The target is the ribosomal silencing factor RsfS from Hydrogenibacillus.

Target sequence: MAQAVAEALLNKKGEDVRILSLRGLSLIADYFVLASGTSRPHVQALYEAAVDVFLERGIRPRIEGAEHRRWVLVDGGSVIVHVFHEEERSYYGLERLWSDAPEVPLPSPAPAP

Starting minibinder sequence: SLDEKAERMIERLAEVWKENHGDSPDGEIFLAAAIALLRRAVDIDSEELAEEVFNRFMKKIQQ

Predicted complex (target, then binder):
Amino acid sequence: MAQAVAEALLNKKGEDVRILSLRGLSLIADYFVLASGTSRPHVQALYEAAVDVFLERGIRPRIEGAEHRRWVLVDGGSVIVHVFHEEERSYYGLERLWSDAPEVPLPSPAPAP
Amino acid sequence: SLDEKAERMIERLAEVWKENHGDSPDGEIFLAAAIALLRRAVDIDSEELAEEVFNRFMKKIQQ
């Protein structure tokens, strides 16, 4: 799940896509998937791509922050996706909140056809 | 109830945010993320998760 979400975000040109493993650290989720968008429409495209991955797998995610699109949280249960506007990401410091979480390697980008 | 505990946690986070960072729209956005994770704790009836979310967010606010 986390790898599939990260791939979808990369395909939508998400900036600074990262996967954090919370396994053994938190009951919140197994993984956080992080990405940044360069504009509010870009943030929307990113979180909608993440929602589509969940829906393809029969998961109806809960979405928070879609109105302002500065920090959108897509809660798919075991995987929670965080899409930030790039100007806001360092200010909120979500990565620093879970700085003790190991980073999981991203999937290789698909080569151009 | 866990619902009531989560509501008090949200109120406390908002209060501490204002004390440390002042009154700003950034506090609302930060709190929306906390609310989403606390709601998850309520959904699965996990006080332990609610306390973890609260403690992590509280630590960030006070840094």

All structures and outcomes described here are computed predictions, and none has been measured in a laboratory.

The first design applies D26Y+S46T+F57I to the starting binder, changing helix 2, a loop and helix 3, respectively. The starting binder has no reliable placement on RsfS, so the old residues have no assignable contacts. The design ranks lower and is dropped. Its own placement is also uncertain, leaving no structural explanation.

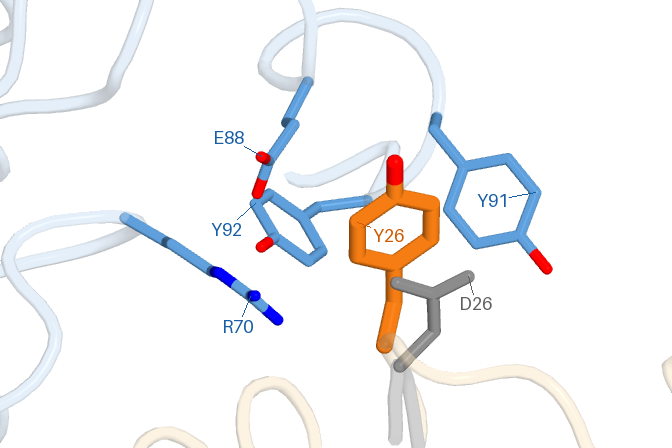
D26Y near target Arg70, Glu88, Tyr91 and Tyr92, with the old side chain in gray, the new one in orange and the target's residues in blue. Only one of the repeated predictions is pictured each time, with dashes for its possible hydrogen bonds; a bond that most other predictions lack is treated as absent in the text.

I29L+L37P alters two helix 2 residues of the starting binder, again without known partners. Predicted affinity decreases, and the starting binder remains the incumbent, the best design so far. No dependable binding mode emerges. Proline may disrupt the helix, although its effect cannot be separated from that of Leu29.

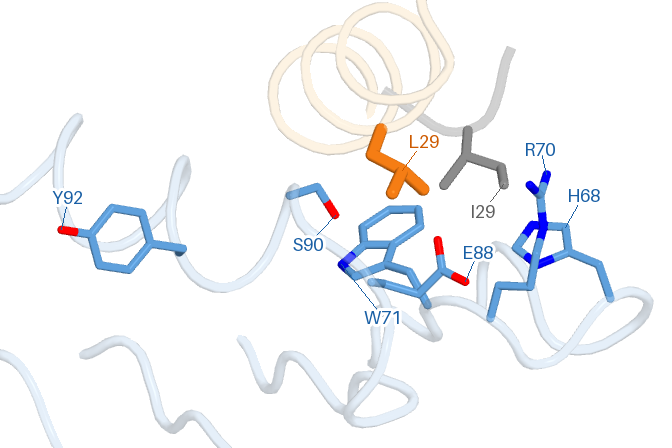
I29L beside target His68, Arg70, Trp71 and Tyr92.

S46Y+E52N puts an aromatic ring in the loop and removes a negative charge from helix 3, at positions with no defined contacts in the incumbent. It ranks lower and is set aside. The complex remains too uncertain to suggest why.

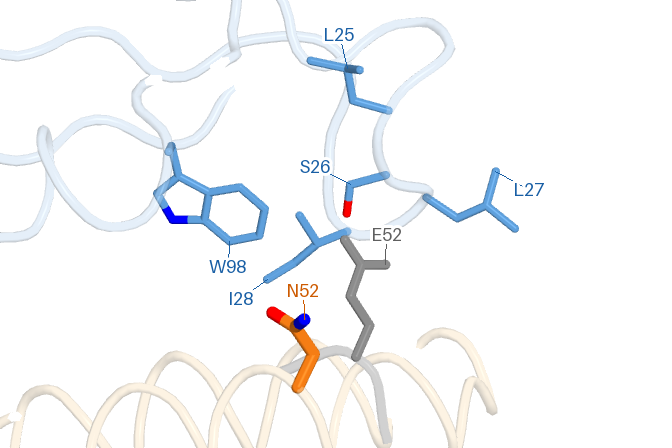
E52N with target Ser26, Leu27, Ile28 and Trp98.

D26R+R40K reverses one charge on helix 2 and exchanges a guanidinium group for an amine farther along it. Neither old residue has established partners. Predicted affinity increases, and this design becomes the incumbent. The binder now adopts a defined position, with its Arg26 forming a salt bridge to target Glu88 and lying against target Tyr91 and Tyr92. Binder Lys40 pairs with target Asp75, hydrogen bonds to the backbone of Ile28 and Gly77, and rests against Ile28 and Ile80. Matching positive side chains to acidic sites plausibly helps, but neither replacement is tested alone.

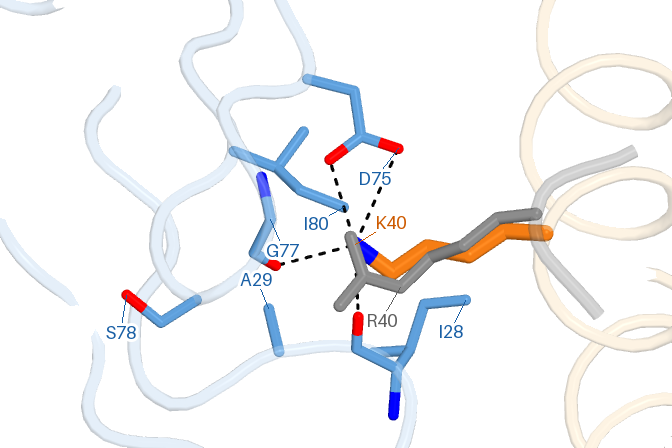
R40K among target Ile28, Asp75, Gly77 and Ile80.

K60R changes a helix 3 lysine that hydrogen bonds to the backbone of target Tyr91 and contacts Tyr92 and Leu97. The design ranks higher, so the replacement is carried forward. Binder Arg60 bonds to the backbone of both tyrosines while staying against Leu97. Its broad guanidinium group probably spans neighbouring carbonyls more readily than a lysine amine can.

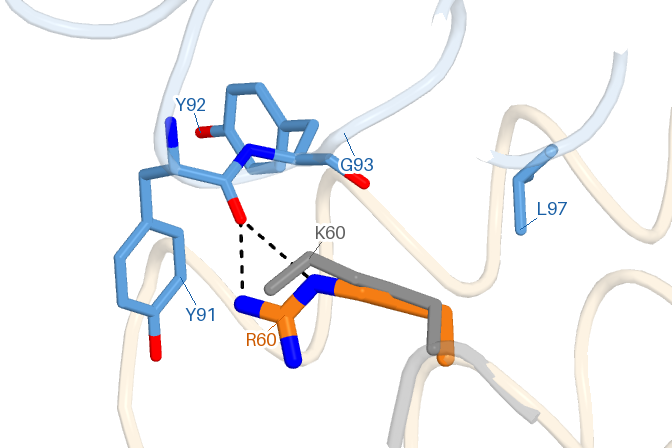
K60R next to target Tyr91, Tyr92, Gly93 and Leu97.

I29E+R56L acts on helices 2 and 3. Binder Ile29 sits among target His68, Arg70, Trp71 and Tyr92, while binder Arg56 bonds to the backbone of target Leu97, leans on Trp98 and forms a salt bridge with Asp100. Predicted affinity decreases sharply, and the incumbent stands. The binder can no longer be placed reliably. A carboxylate in a largely aromatic site and the loss of the arginine's polar interactions are both plausible causes.

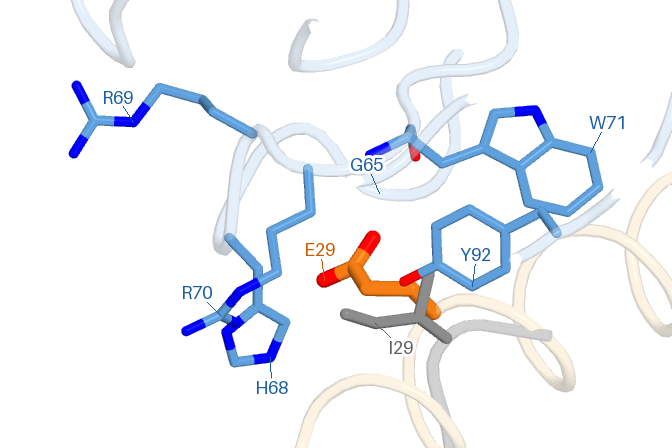
I29E surrounded by target His68, Arg70, Trp71 and Tyr92.

R26P replaces the binder arginine that pairs with target Glu88 and covers Tyr91 and Tyr92. This design ranks lower and is not kept. Pro26 makes no persistent contact with RsfS, and elsewhere binder Ile29 loses target Trp71 and binder Ala36 loses target Leu73. Proline seems too short to reach the tyrosines and may also alter how helix 2 sits.

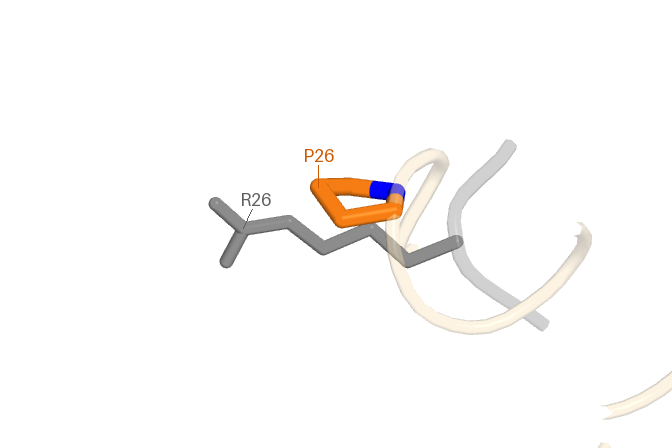
R26P with the old binder laid onto the new pose and no target residue near enough to be drawn.

In W17L+A33Y, a helix 1 tryptophan that contacts target Tyr91 becomes smaller, and a helix 2 alanine facing target Trp71 becomes much larger. The result ranks far lower than the incumbent and is discarded. No trustworthy placement remains. Tyrosine may be too bulky for the space beside Trp71, and leucine may leave Tyr91 less well covered.

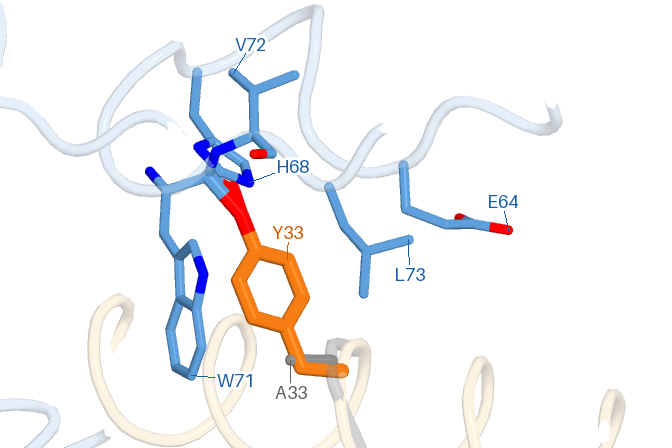
A33Y near target Glu64, His68, Trp71 and Leu73.

R26L+I29V removes the binder charge facing target Glu88, Tyr91 and Tyr92, and trims the isoleucine lodged among target His68, Arg70, Trp71 and Tyr92. Predicted affinity is essentially unchanged, and the incumbent is retained. Binder Leu26 touches the same residues as the arginine, without a salt bridge, and Val29 gives up only His68. Unless the replacements offset each other, packing at position 26 appears to matter more than the ion pair.

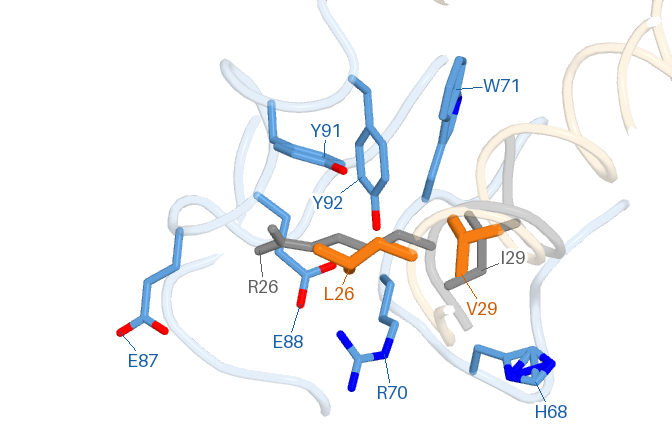
R26L and I29V with target His68, Arg70, Trp71, Glu88, Tyr91 and Tyr92.

P25E+D43S changes opposite ends of helix 2, where binder Pro25 grazes target Arg70 and binder Asp43 forms a salt bridge with target Arg62. The design ranks higher and takes over as incumbent. Glu25 now pairs with Arg70, whereas Ser43 only brushes Arg62. Binder Arg26 loses its salt bridge to target Glu88, and binder Ala36 and Lys40 lose contact with target Leu73 and Ile80, respectively. The new ion pair may outweigh these losses, though a contribution from the serine cannot be excluded.

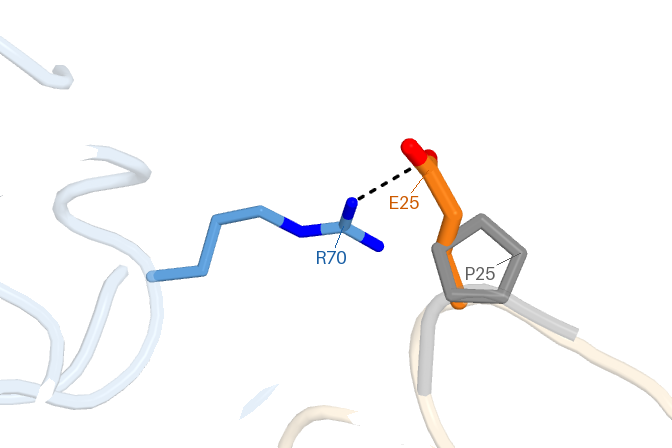
P25E beside target Arg70.

E25P+R26Y+K40R makes three replacements along helix 2. In the incumbent, Glu25 pairs with target Arg70, and Arg26 lies near that same positive charge while contacting target Glu88, Tyr91 and Tyr92. Binder Lys40 engages target Asp75, Ile28 and Gly77. A large decrease in predicted affinity follows, and none of the three is kept. Pro25 forfeits the salt bridge, while Tyr26 preserves the packing. Arg40 retains the lysine's polar bonds but rests on Gly77 in place of Ile28. Binder Phe30 and Leu37 lose target Tyr92 and Ile28, respectively, although binder Val53 gains contact with Ile28. The missing ion pair and a reseated helix may both contribute.

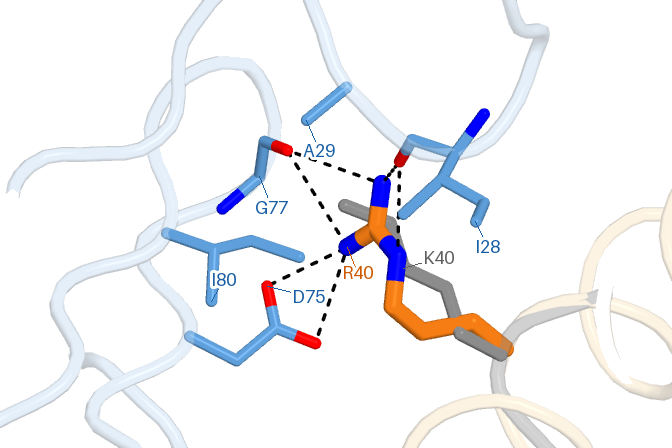
K40R among target Ile28, Asp75, Gly77 and Ile80.

R26V exchanges the binder arginine, still near target Arg70 and against Glu88, Tyr91 and Tyr92, for a short branched residue. It ranks lower, leaving the incumbent in place. Val26 reaches the tyrosines but not Glu88. Any relief of charge repulsion is apparently outweighed by the shorter reach or by valine's modest helix propensity.

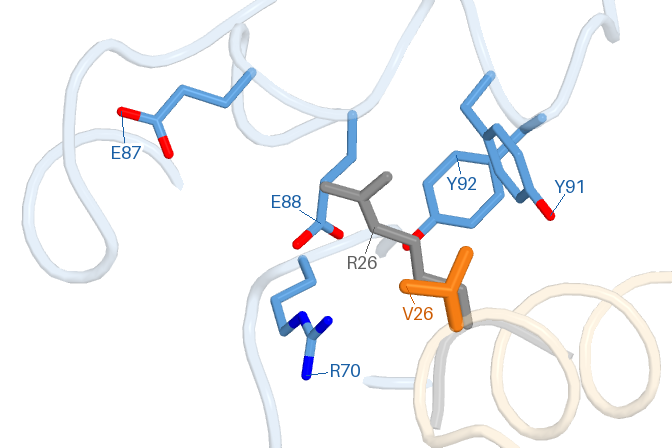
R26V near target Arg70, Glu88, Tyr91 and Tyr92.

R26K+E52D+V53I changes that same arginine together with two helix 3 residues: Glu52, which hydrogen bonds to and lies against target Ser26, and Val53, which only skims target Ile28. Predicted affinity increases, and all three replacements are carried forward. Binder Lys26 keeps contact with target Glu88, Tyr91 and Tyr92 without the close approach to Arg70. Binder Ile53 settles against target Ile28 and Trp98, while Asp52 scarcely reaches Ser26. Fuller hydrophobic packing and reduced repulsion are both reasonable explanations.

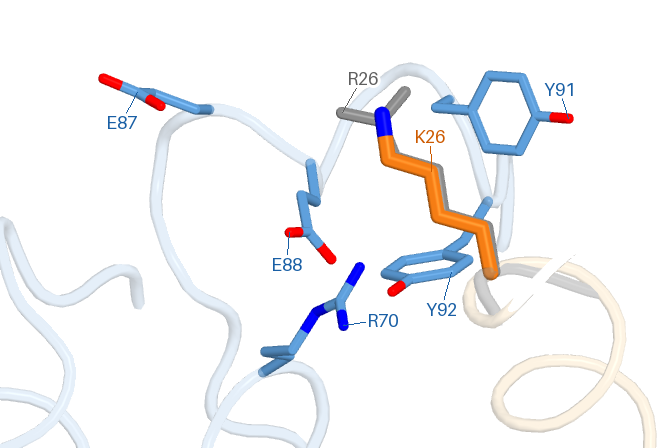
R26K with target Arg70, Glu88, Tyr91 and Tyr92.

K40Q+F57Y neutralises the binder lysine held by target Asp75 and the backbone of Ile28 and Gly77, and adds a hydroxyl to the phenylalanine nestled against target Trp71, Leu97 and Trp98. The design ranks much lower and is rejected. Its position on RsfS becomes uncertain. Glutamine cannot form the salt bridge, and the hydroxyl may be poorly accommodated in a nonpolar site, so either could be responsible.

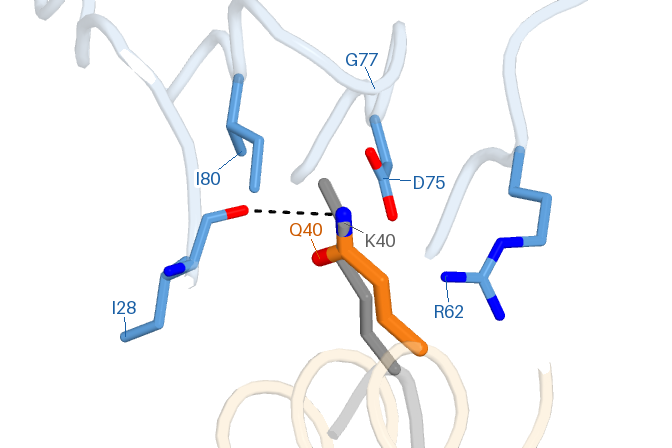
K40Q beside target Ile28, Arg62, Asp75 and Gly77.

K5L+K26R+A33I combines a helix 1 position that has no lasting target contact with two on helix 2, where binder Lys26 meets target Glu88, Tyr91 and Tyr92 and binder Ala33 meets target Trp71. Predicted affinity decreases, so the incumbent stays. Leu5 likewise makes no lasting contact. Binder Arg26 forms a salt bridge with Glu88 but again approaches target Arg70, and binder Ile33 touches target Glu64 and Leu73 as well as Trp71. Repulsion or crowding may cost more than these added contacts provide.

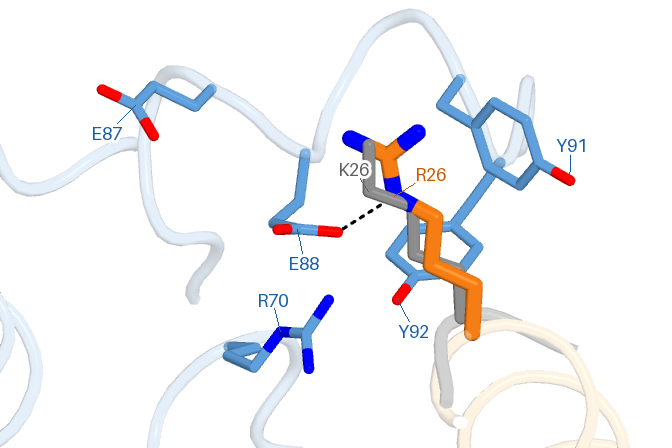
K26R near target Arg70, Glu88, Tyr91 and Tyr92.

K26Y+A33Y+L37Y places three tyrosines along helix 2. Binder Lys26 contacts target Glu88, Tyr91 and Tyr92, binder Ala33 faces target Trp71, and binder Leu37 lies against target Ile28 and Leu73. This design ranks far lower and is not adopted. It lacks a credible binding mode, possibly because the rings keep the helix from lying close to the target.

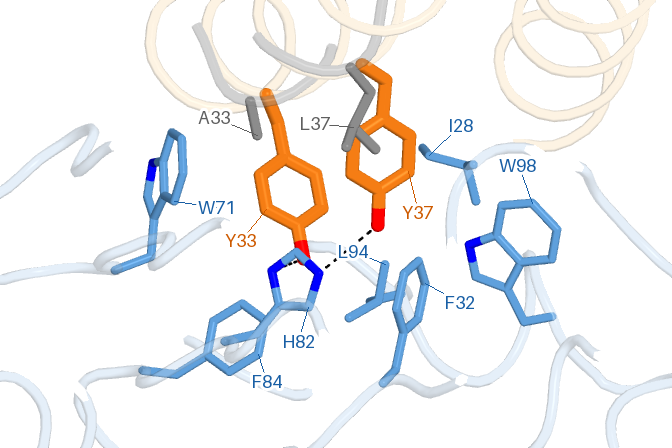
A33Y and L37Y with target Ile28, Phe32, Trp71 and Trp98.

The best design overall is the incumbent established by R26K+E52D+V53I. It differs from the starting binder by P25E+D26K+R40K+D43S+E52D+V53I+K60R, ranks far higher, and has a confidently predicted interface.

Final binder sequence: SLDEKAERMIERLAEVWKENHGDSEKGEIFLAAAIALLRKAVSIDSEELAEDIFNRFMKRIQQ

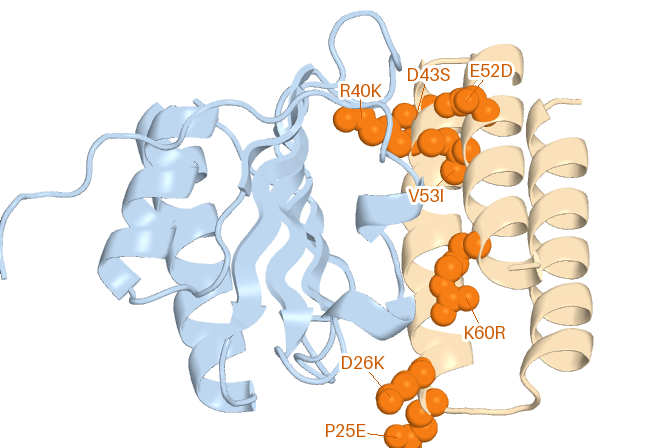
The whole final complex, with the target in pale blue, the binder in pale orange and side chains that differ from the start as orange spheres.

The predictions favor a binder whose helices 2 and 3 present a closely fitted nonpolar surface to target Ile28, Trp71, Leu73, Tyr92, Leu97 and Trp98. Binder Ile29, Phe30, Ala33, Leu37, Leu49, Ile53 and Phe57 supply that surface, and Trp17 on helix 1 covers target Tyr91. Around it, the favored design has an acid at position 25 for target Arg70, lysine at 40 for target Asp75 and the nearby backbone, arginine at 56 for target Asp100, and arginine at 60 for the backbone of target Tyr91 and Tyr92. Only the gain from Arg60 is isolated by a single replacement. Position 26 appears to suit a side chain long enough to reach target Glu88 as well as the tyrosines, such as lysine, arginine or leucine, whereas proline and valine lower predicted affinity.

The features to avoid, inferred from designs with several replacements, are bulky residues at binder position 33, tyrosine or proline at 37, added polarity at 29 or 57, and loss of Lys40 or Arg56. Additional contacts or an extra salt bridge do not guarantee a higher rank, particularly if they come with a positive charge close to target Arg70.